Side-chain replacements in a nanobody against ribosomal protein L7A

The surface that the nanobody covers on its target, large subunit ribosomal protein L7A from Candidatus Fimimonas, runs from the N-terminal loop along an exposed strand to two helices and an adjoining loop. All structures and effects on binding described here are computed, not measured.

Target sequence: MDNNTERTVVGKKQILRFTKANELKRIRIATDADADYVRAIVSVAKAHNVPVETEDTMEQIAHRYGIDVPCGAVGFLK

Starting nanobody: QVQLQESGGGLVQAGGSLRLSCAASGSTSGIDYMGWYRQAPGKQREFVAISRSRGTKYAGSVKGRFTISRDNAKNTVYLQMNSLEPEDTAVYYCNVYVKGIVYWGQGTQVTVSA

The predicted pose of the binder on its target:
């Protein structure tokens, strides 16, 4: 389970960059994120063997991980 | 890496005031925003206030009573909490967004007694 103080990487551009650098241990994608957004992240995550979870909405992710707008995905730093 | 240290929490009677501080240290160049969130027992963490270059934003429940401010030279954010109510009782967390990463402090307890 997540702890409340785990560091997170926010947004597609940053998640892709950190995934390619092998710096993420897992990614959480919002259940209501845009399909093209999801496809882009899942493709790179799979190529780099980074697990992907889909349990929260964009609003739930924003609240849980301290983001000031609805958020389609977060990555968790190793 | 960035480390955050909150301080200023405590026990206060309803109607009272507290000022929270949160100092960021480490790799702090490029801080985008700093903010305050709180979590009451049995509830989800909720937004309180955020300070960014385009201005500040407050949750409706605290607007007019709480004021966020920053000292950029010290990489420190403050939360002045006035007219405190028992419903404000929570662990208050600060966060910072820098270069795509959200960092959190460990939290400081605020308890408002009736």
């Amino acid at each position: 389970m997540d702890n409340n103080t785990e560091r997170t990487v926010v947004g597609k551009k940053q998640i892709l960059r950190f995934t390619k650098a092998n710096e993420l241990k897992r990614i959480r994608i919002a259940t209501d994120a845009d399909a093209d957004y999801v496809r882009a992240i899942v493709s790179v995550a799979k190529a780099h063997n980074v697990p992907v979870e889909t349990e929260d909405t964009m609003e739930q992710i924003a609240h849980r991980y301290g983001i000031d707008v609805p958020c389609g995905a977060v990555g968790f730093l190793k | 890496q960035v480390q955050l240290q909150e301080s200023g929490g405590g026990l206060v009677q309803a109607g009272g005031s507290l000022r929270l501080s949160c100092a960021a240290s480490g790799s702090t160049s490029g801080i985008d925003y700093m903010g305050w969130y709180r979590q009451a027992p049995g509830k989800q963490r909720e937004f309180v206030a955020i300070s960014r270059s385009r201005g500040t934003k407050y949750a409706g429940s605290v607007k007019g009573r709480f004021t966020i401010s920053r000292d950029n030279a010290k990489n420190t954010v403050y939360l002045q909490m006035n007219s405190l109510e028992p419903e404000d009782t929570a662990v208050y967390y600060c966060n910072v967004y820098v270069k795509g990463i959200v960092y959190w402090g460990q939290g400081t307890q605020v308890t408002v007694s009736a």

Numbering is sequential along each chain and follows no antibody scheme. In the starting complex, the binder's CDR3 pairs with the target strand holding Thr8 and Val10, while CDR1 and CDR2 face the target's Asp68. Each step alters the working design, the best one so far, and the replaced residues always belong to the binder.

The first step puts valine in place of Tyr33 and proline in place of Val102, which the model says likely weakens binding greatly. No reliable pose emerges. Tyr33 normally hydrogen bonds to the backbone of the target's Gly66 and rests against Asp68, while Val102 pairs backbone to backbone with the target's Thr8. Valine has no hydroxyl and proline no amide hydrogen, so either could be responsible.

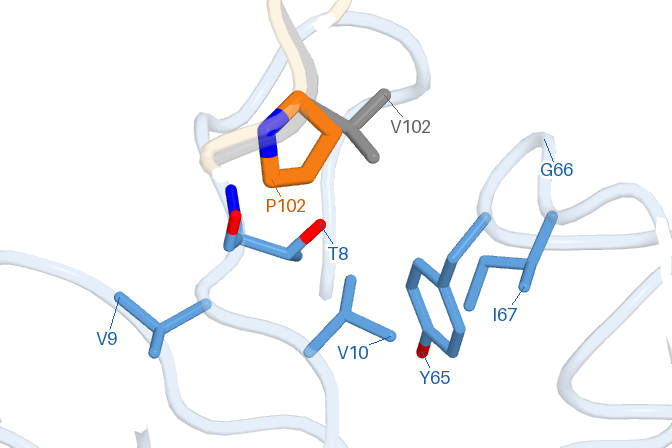
Proline in place of Val102, overlaid on the earlier pose near target Thr8 and Val10, with the old side chain gray, the new one orange and target residues blue. Throughout, dashed lines are the polar contacts of just the one model drawn; only those that persist from model to model count as bonds in the text.

Modeling suggests that, with phenylalanine in place of Ser29 and isoleucine in place of Val102, the binder retains about the same affinity. Position 29 in CDR1 has no lasting target contact in either form. Ile102 keeps the backbone bond to the target's Thr8 and also reaches Val10 and Ile67, without evident benefit. The starting sequence remains the working design.

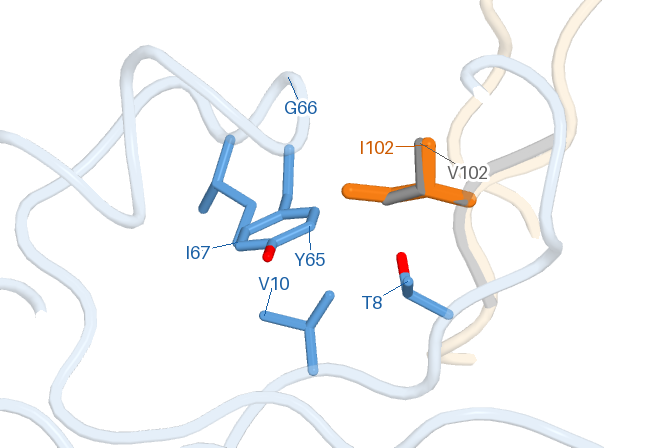
Isoleucine in place of Val102, with target Thr8, Val10 and Ile67.

With histidine in place of Ile101, the modeled complex seems far more loosely bound. Ile101 in CDR3 lies against the target's Phe18 and Leu77, and the variant cannot be placed with confidence. A flat, polar ring probably suits this hydrophobic patch poorly, and isoleucine stays.

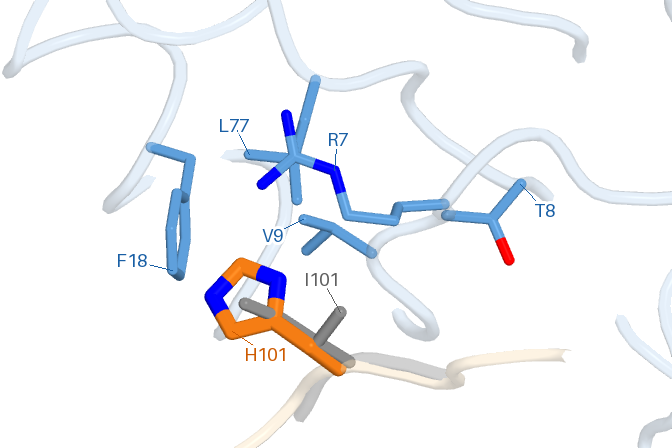
Histidine in place of Ile101, overlaid on the earlier pose beside target Phe18 and Leu77.

Lysine in place of Arg52, together with threonine in place of Arg54, pushes predicted binding upward. In CDR2, Lys52 forms a salt bridge to the target's Asp68 just as arginine does, and position 54 stays clear of the target. The contacts do not explain the gain or assign it to either replacement. Both enter the working design.

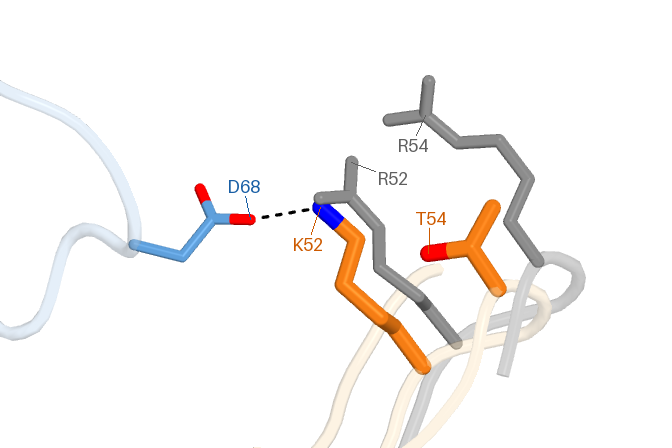
Lysine in place of Arg52 and threonine in place of Arg54, with target Asp68.

According to the model, glutamine in place of Tyr33 with serine in place of Asn95 likely diminishes binding. Gln33 only grazes the target's Gly66 and Asp68, and the short Ser95 in CDR3 loses asparagine's hydrogen bond to the Gly66 backbone. The binder's Gln44 gains contact with the target's Arg64, but its Tyr93 leaves Thr5 and its Gly100 no longer bonds to Val10. A looser hold on the target loop is a plausible cause, and the pair is dropped.

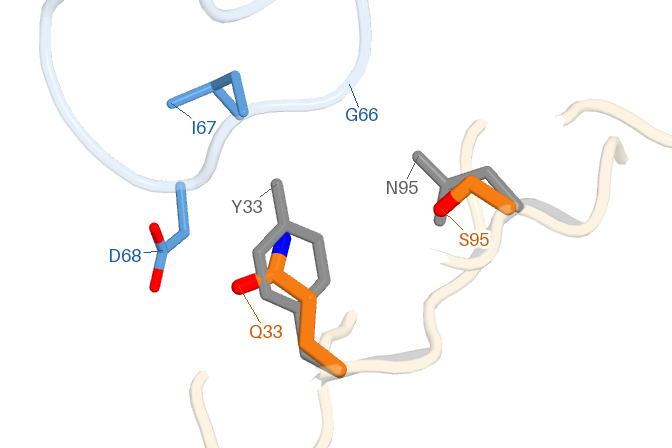
Glutamine in place of Tyr33 and serine in place of Asn95, with target Gly66, Ile67 and Asp68.

Given threonine in place of Lys52 and tryptophan in place of Tyr103, the binder is predicted to lose much of its affinity. No dependable pose is found. Threonine cannot reproduce the salt bridge to the target's Asp68, and tryptophan adds bulk where CDR3 meets the target's Arg7. The effects cannot be separated, and neither replacement is kept.

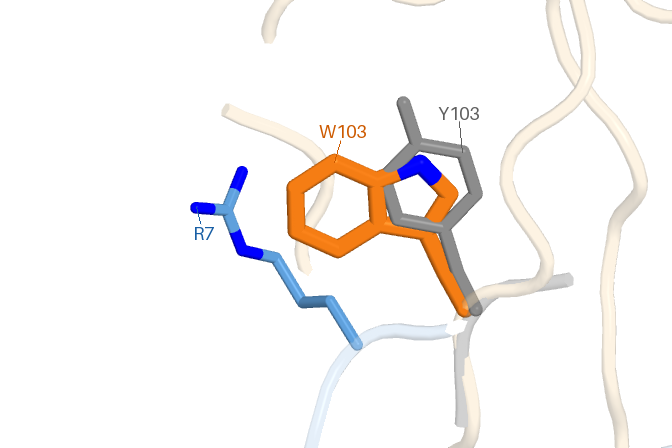
Tryptophan in place of Tyr103, with target Arg7.

With serine in place of Tyr97, the computed complex seems more loosely bound. The tyrosine ring in CDR3 covers the target's Val10, whereas serine makes no stable contact. The binder's framework also loses the hydrogen bond from Gln39 to target Asn4 and the contact of Tyr93 with target Thr5. Position 97 appears to need a larger side chain, and the working design is unchanged.

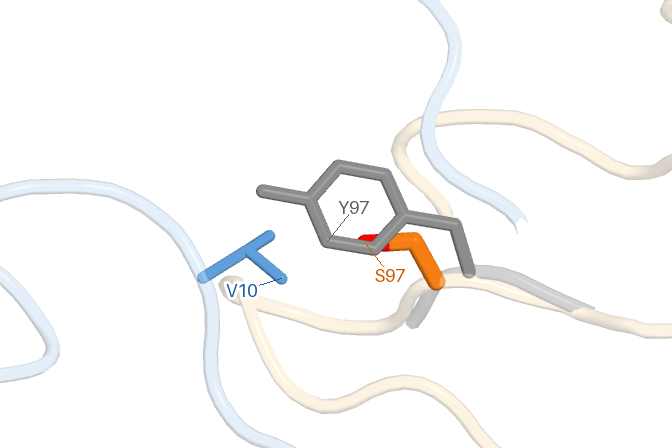
Serine in place of Tyr97, with target Val10.

Phenylalanine in place of Tyr97 drives predicted binding sharply upward. The ring still covers the target's Val10 and now meets Val69 too. The binder's Lys52 gains a hydrogen bond to the backbone of target Asp68, and its Lys57 gains a salt bridge to the same residue. Removing the hydroxyl probably lets the ring settle between the two nonpolar valines, bringing CDR2 into better register. Phe97 is carried forward.

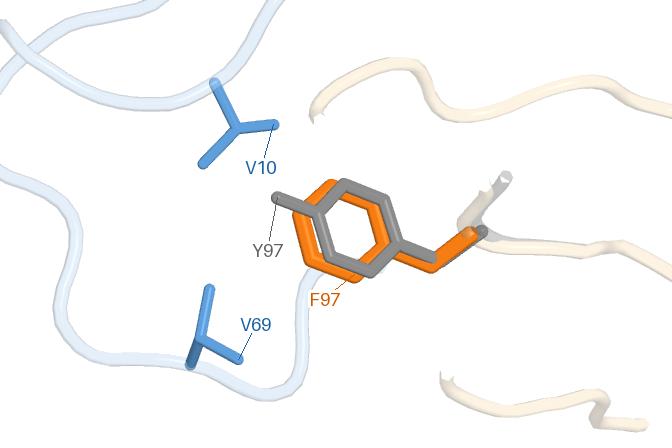
Phenylalanine in place of Tyr97, with target Val10 and Val69.

By the model's account, histidine in place of Tyr33 with glutamine in place of Tyr103 likely reduces binding greatly. Tyr33, which in this working design bonds to the backbone of the target's Asp68, gives way to a shorter ring with no persistent contact. Gln103 still lies against the target's Arg7. The binder's Gln1 now rests on Arg7 too, and its Tyr37 bonds to target Gly66, but the three contacts that arrived with Phe97 vanish. The contact changes point toward position 33 without proving it, and the pair is set aside.

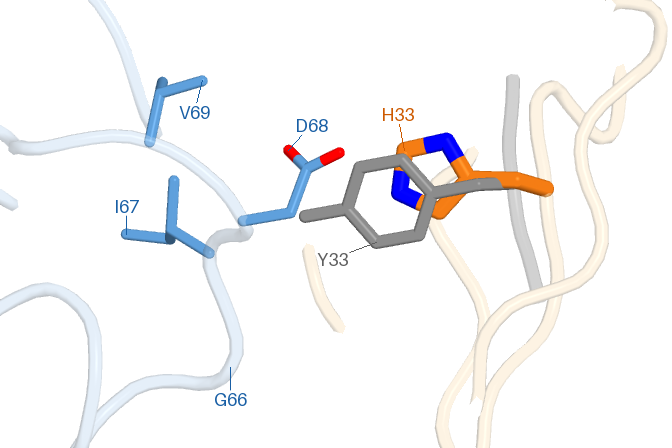
Histidine in place of Tyr33, with the target loop from Gly66 to Val69.

Modeling indicates that, with glycine in place of Lys99 and serine in place of Tyr103, the binder gains affinity. Position 99 bonds to the target's Gln14 through its backbone, which glycine preserves, and Ser103 still touches the target's Arg7. Neither large side chain seems necessary, although these unchanged contacts leave the gain unexplained. Both replacements join the working design.

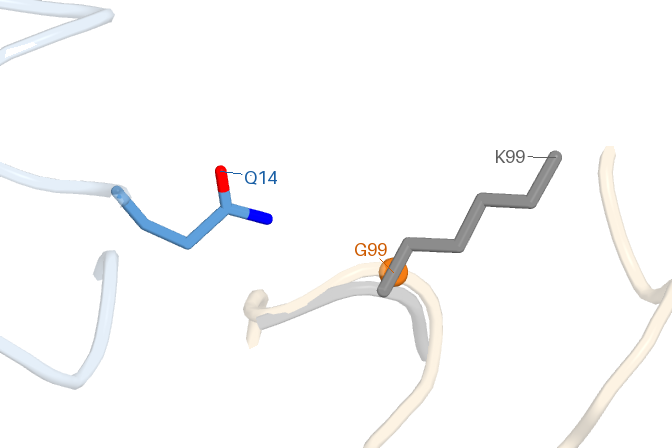
Glycine in place of Lys99, with target Gln14.

With threonine in place of Asn95, the predicted complex seems much more loosely bound. The hydrogen bond to the backbone of the target's Gly66 disappears. The binder's Tyr33 and Lys52 also lose their bonds to the backbone of target Asp68, and its Ile50 loses contact with that residue. Threonine, like serine, probably lacks the reach of the asparagine amide, which appears to anchor this loop. Asn95 is retained.

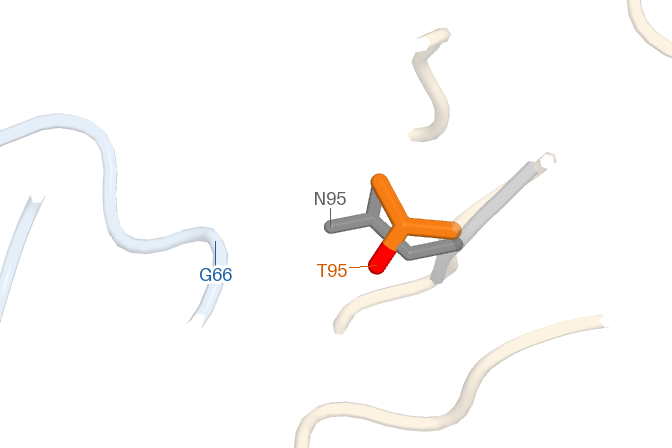
Threonine in place of Asn95, with target Gly66.

Isoleucine in place of both Tyr33 and Gly100 sends predicted binding steeply downward. The variant has no trustworthy pose. In the working design, Tyr33 bonds to the backbone at both Gly66 and Asp68 of the target, which the isoleucine side chain cannot do. Gly100 pairs with the backbone of the target's Val10, where a branched side chain may crowd the neighboring helix. Either could account for the loss, and both are discarded.

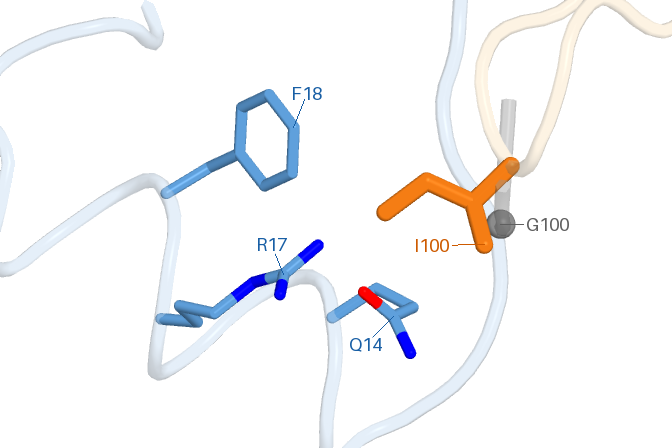
Isoleucine in place of Gly100, with target Gln14, Arg17 and Phe18.

From what the model says, valine in place of Ile101 likely has little effect on binding. The smaller side chain keeps contact with the target's Leu77 but no longer reaches Phe18. The binder's Gly99 also loses its bond to target Gln14, and its Trp104 leaves target Tyr65. These contacts appear dispensable here, but with no gain the working design keeps isoleucine.

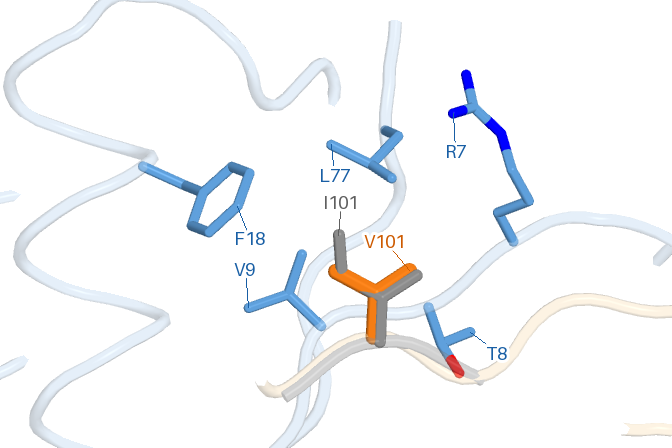
Valine in place of Ile101, with target Phe18 and Leu77.

With asparagine in place of Tyr33 and aspartate in place of Ser103, the binder is expected to lose a great deal of affinity. Asp103 forms a salt bridge to the target's Arg7, and the binder's Tyr93 picks up target Asn4. However, Asn33 only brushes the target's Asp68, and the contacts that came with Phe97 are again lost. The new charge pair apparently cannot offset the disturbed loop, and neither replacement is adopted.

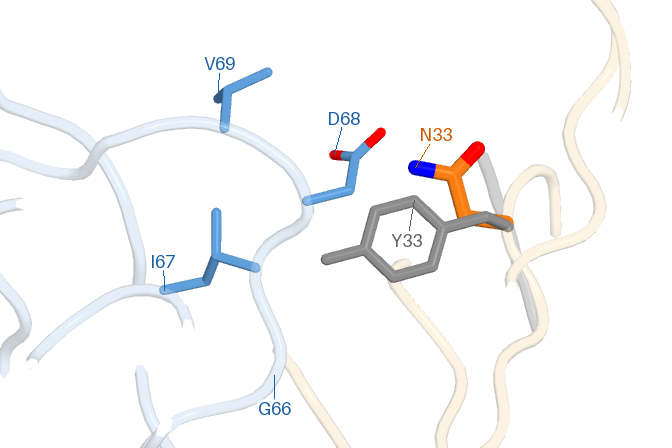
Asparagine in place of Tyr33, with target Gly66, Ile67, Asp68 and Val69.

With arginine in place of Asn95 and leucine in place of Phe97, the modeled complex seems far less tightly bound. No convincing pose results. Arginine may be too long for the site where asparagine bonds to the target's Gly66, and leucine lacks the flat ring that spans the target's Val10 and Val69. Their separate effects are unknown, and the working design stands.

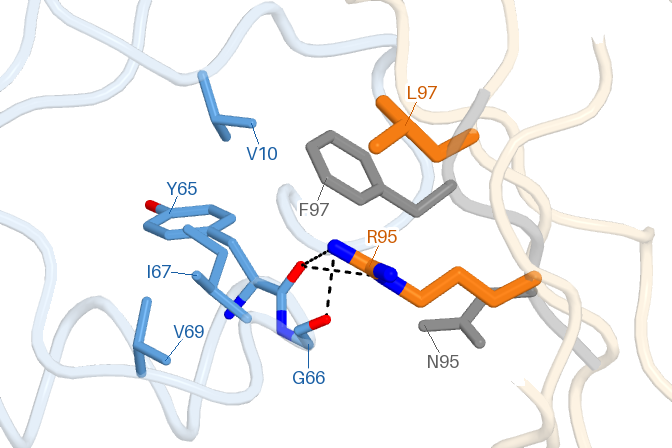
Arginine in place of Asn95 and leucine in place of Phe97, with target Val10, Gly66 and Val69.

Methionine in place of Tyr33, combined with alanine in place of Ile50, pushes predicted binding far downward. Met33 touches the target's Asp68 without tyrosine's hydrogen bonds, while Ala50 in CDR2 no longer reaches Asp68. The binder also loses the bond from Lys52 to the Asp68 backbone, the contact of Phe97 with target Val69 and the bond from Gly99 to target Gln14. Both replacements likely loosen the enclosure around Asp68, and they are not kept.

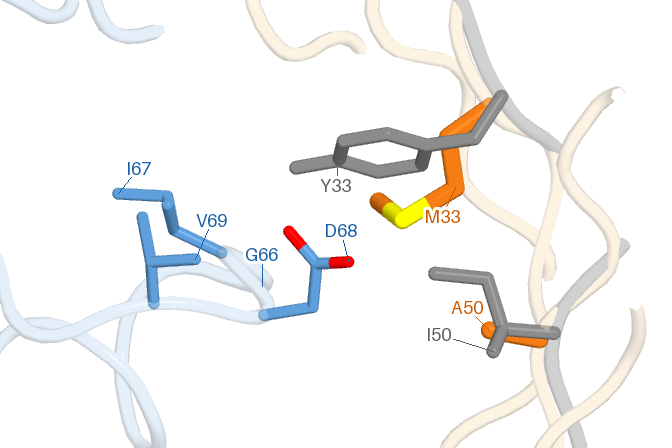
Methionine in place of Tyr33 and alanine in place of Ile50, with the target loop around Asp68.

In the model, arginine in place of Lys57 with methionine in place of Ser103 likely leaves binding about the same. Arg57 in CDR2 maintains the salt bridge to the target's Asp68, and Met103 still meets the target's Arg7. The binder's Gln39 and Trp104 lose contact with target Asn4 and Tyr65, respectively, at no evident net cost. Both positions seem to allow some variation, and the working design is unchanged.

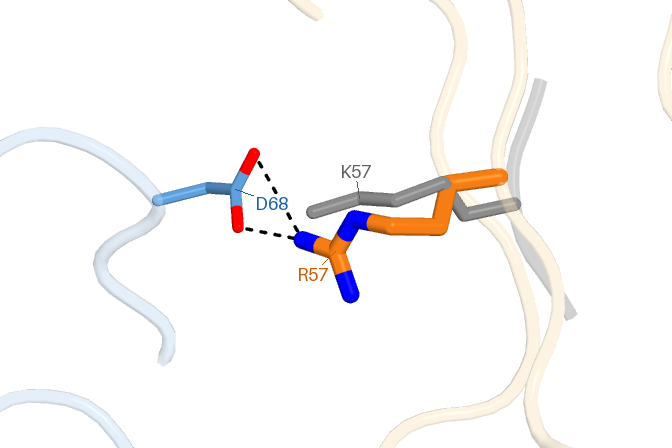
Arginine in place of Lys57, with target Asp68.

Modeling suggests that, with leucine in place of Ile101, the binder loses much of its affinity. Leucine keeps the target's Leu77 but trades Phe18 for Val9, and the contacts gained with Phe97 disappear. Losing Phe18 is an unlikely explanation by itself, since valine also loses it. Isoleucine and valine both branch at the beta carbon and favor an extended backbone, so that shape may hold CDR3 in register. Isoleucine stays.

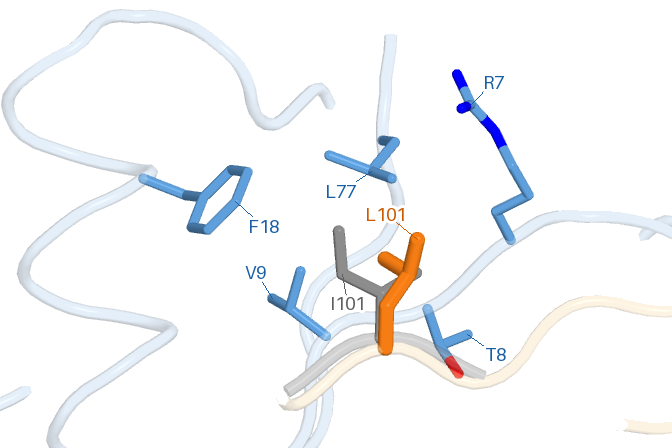
Leucine in place of Ile101, with target Val9, Phe18 and Leu77.

With arginine in place of Tyr33 and tyrosine in place of Gly99, the computed complex seems much more loosely bound. Arg33 forms a salt bridge to the target's Asp68 but lacks tyrosine's bonds to the loop backbone, while Tyr99 preserves the backbone bond to target Gln14. The binder's Tyr37 gains a bond to target Gly66, yet Lys57 loses its salt bridge, Lys52 its backbone bond and Phe97 its contact with target Val69. Arginine may compete with the lysines for Asp68, though Tyr99 could also contribute. The pair is dropped.

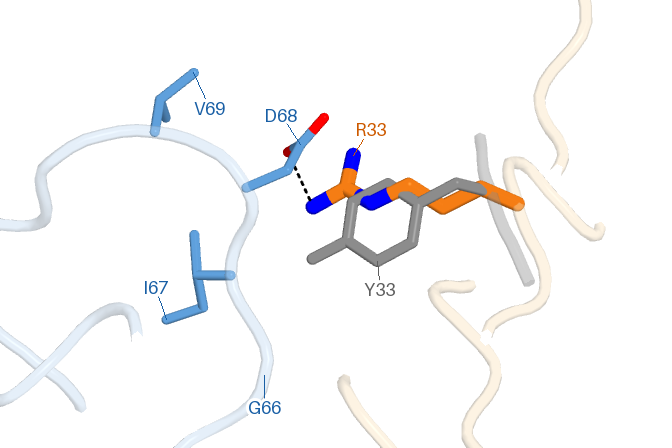
Arginine in place of Tyr33, with target Gly66, Ile67, Asp68 and Val69.

The best design overall carries Lys52, Thr54, Phe97, Gly99 and Ser103. It is predicted to bind far better than the starting nanobody, with a confidently modeled interface.

Final nanobody: QVQLQESGGGLVQAGGSLRLSCAASGSTSGIDYMGWYRQAPGKQREFVAISKSTGTKYAGSVKGRFTISRDNAKNTVYLQMNSLEPEDTAVYYCNVFVGGIVSWGQGTQVTVSA

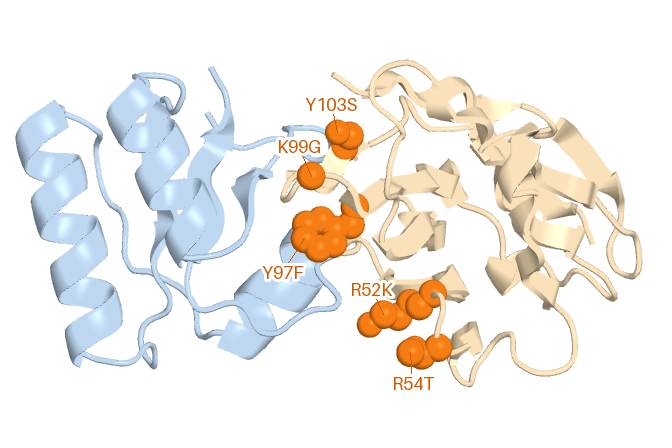
The final complex, with the target pale blue, the binder pale orange and side chains that differ from the start as orange spheres.

The predictions favor a binder that grips the target loop from Gly66 to Val69 while pairing with the strand at Thr8 and Val10. On the binder, position 97 does best with phenylalanine, a nonpolar ring spanning target Val10 and Val69, and position 95 with asparagine, which reaches the Gly66 backbone. Position 101 favors isoleucine or valine against target Leu77. Positive side chains at binder positions 52 and 57, supported by Ile50, surround the target's Asp68. Tyrosine at binder position 33 also appears important, since every variant lacking it fares worse, although each carries a second replacement.

Along the target strand, the predictions support keeping the backbone bonds of binder Gly100 and Val102, with isoleucine tolerated at 102. Small residues suffice at 99 and 103. The modeled results argue against serine at 97, threonine at 95 and histidine or leucine at 101 and, less directly, against bulk at 100, proline at 102 and giving up Tyr33 even when a new salt bridge forms.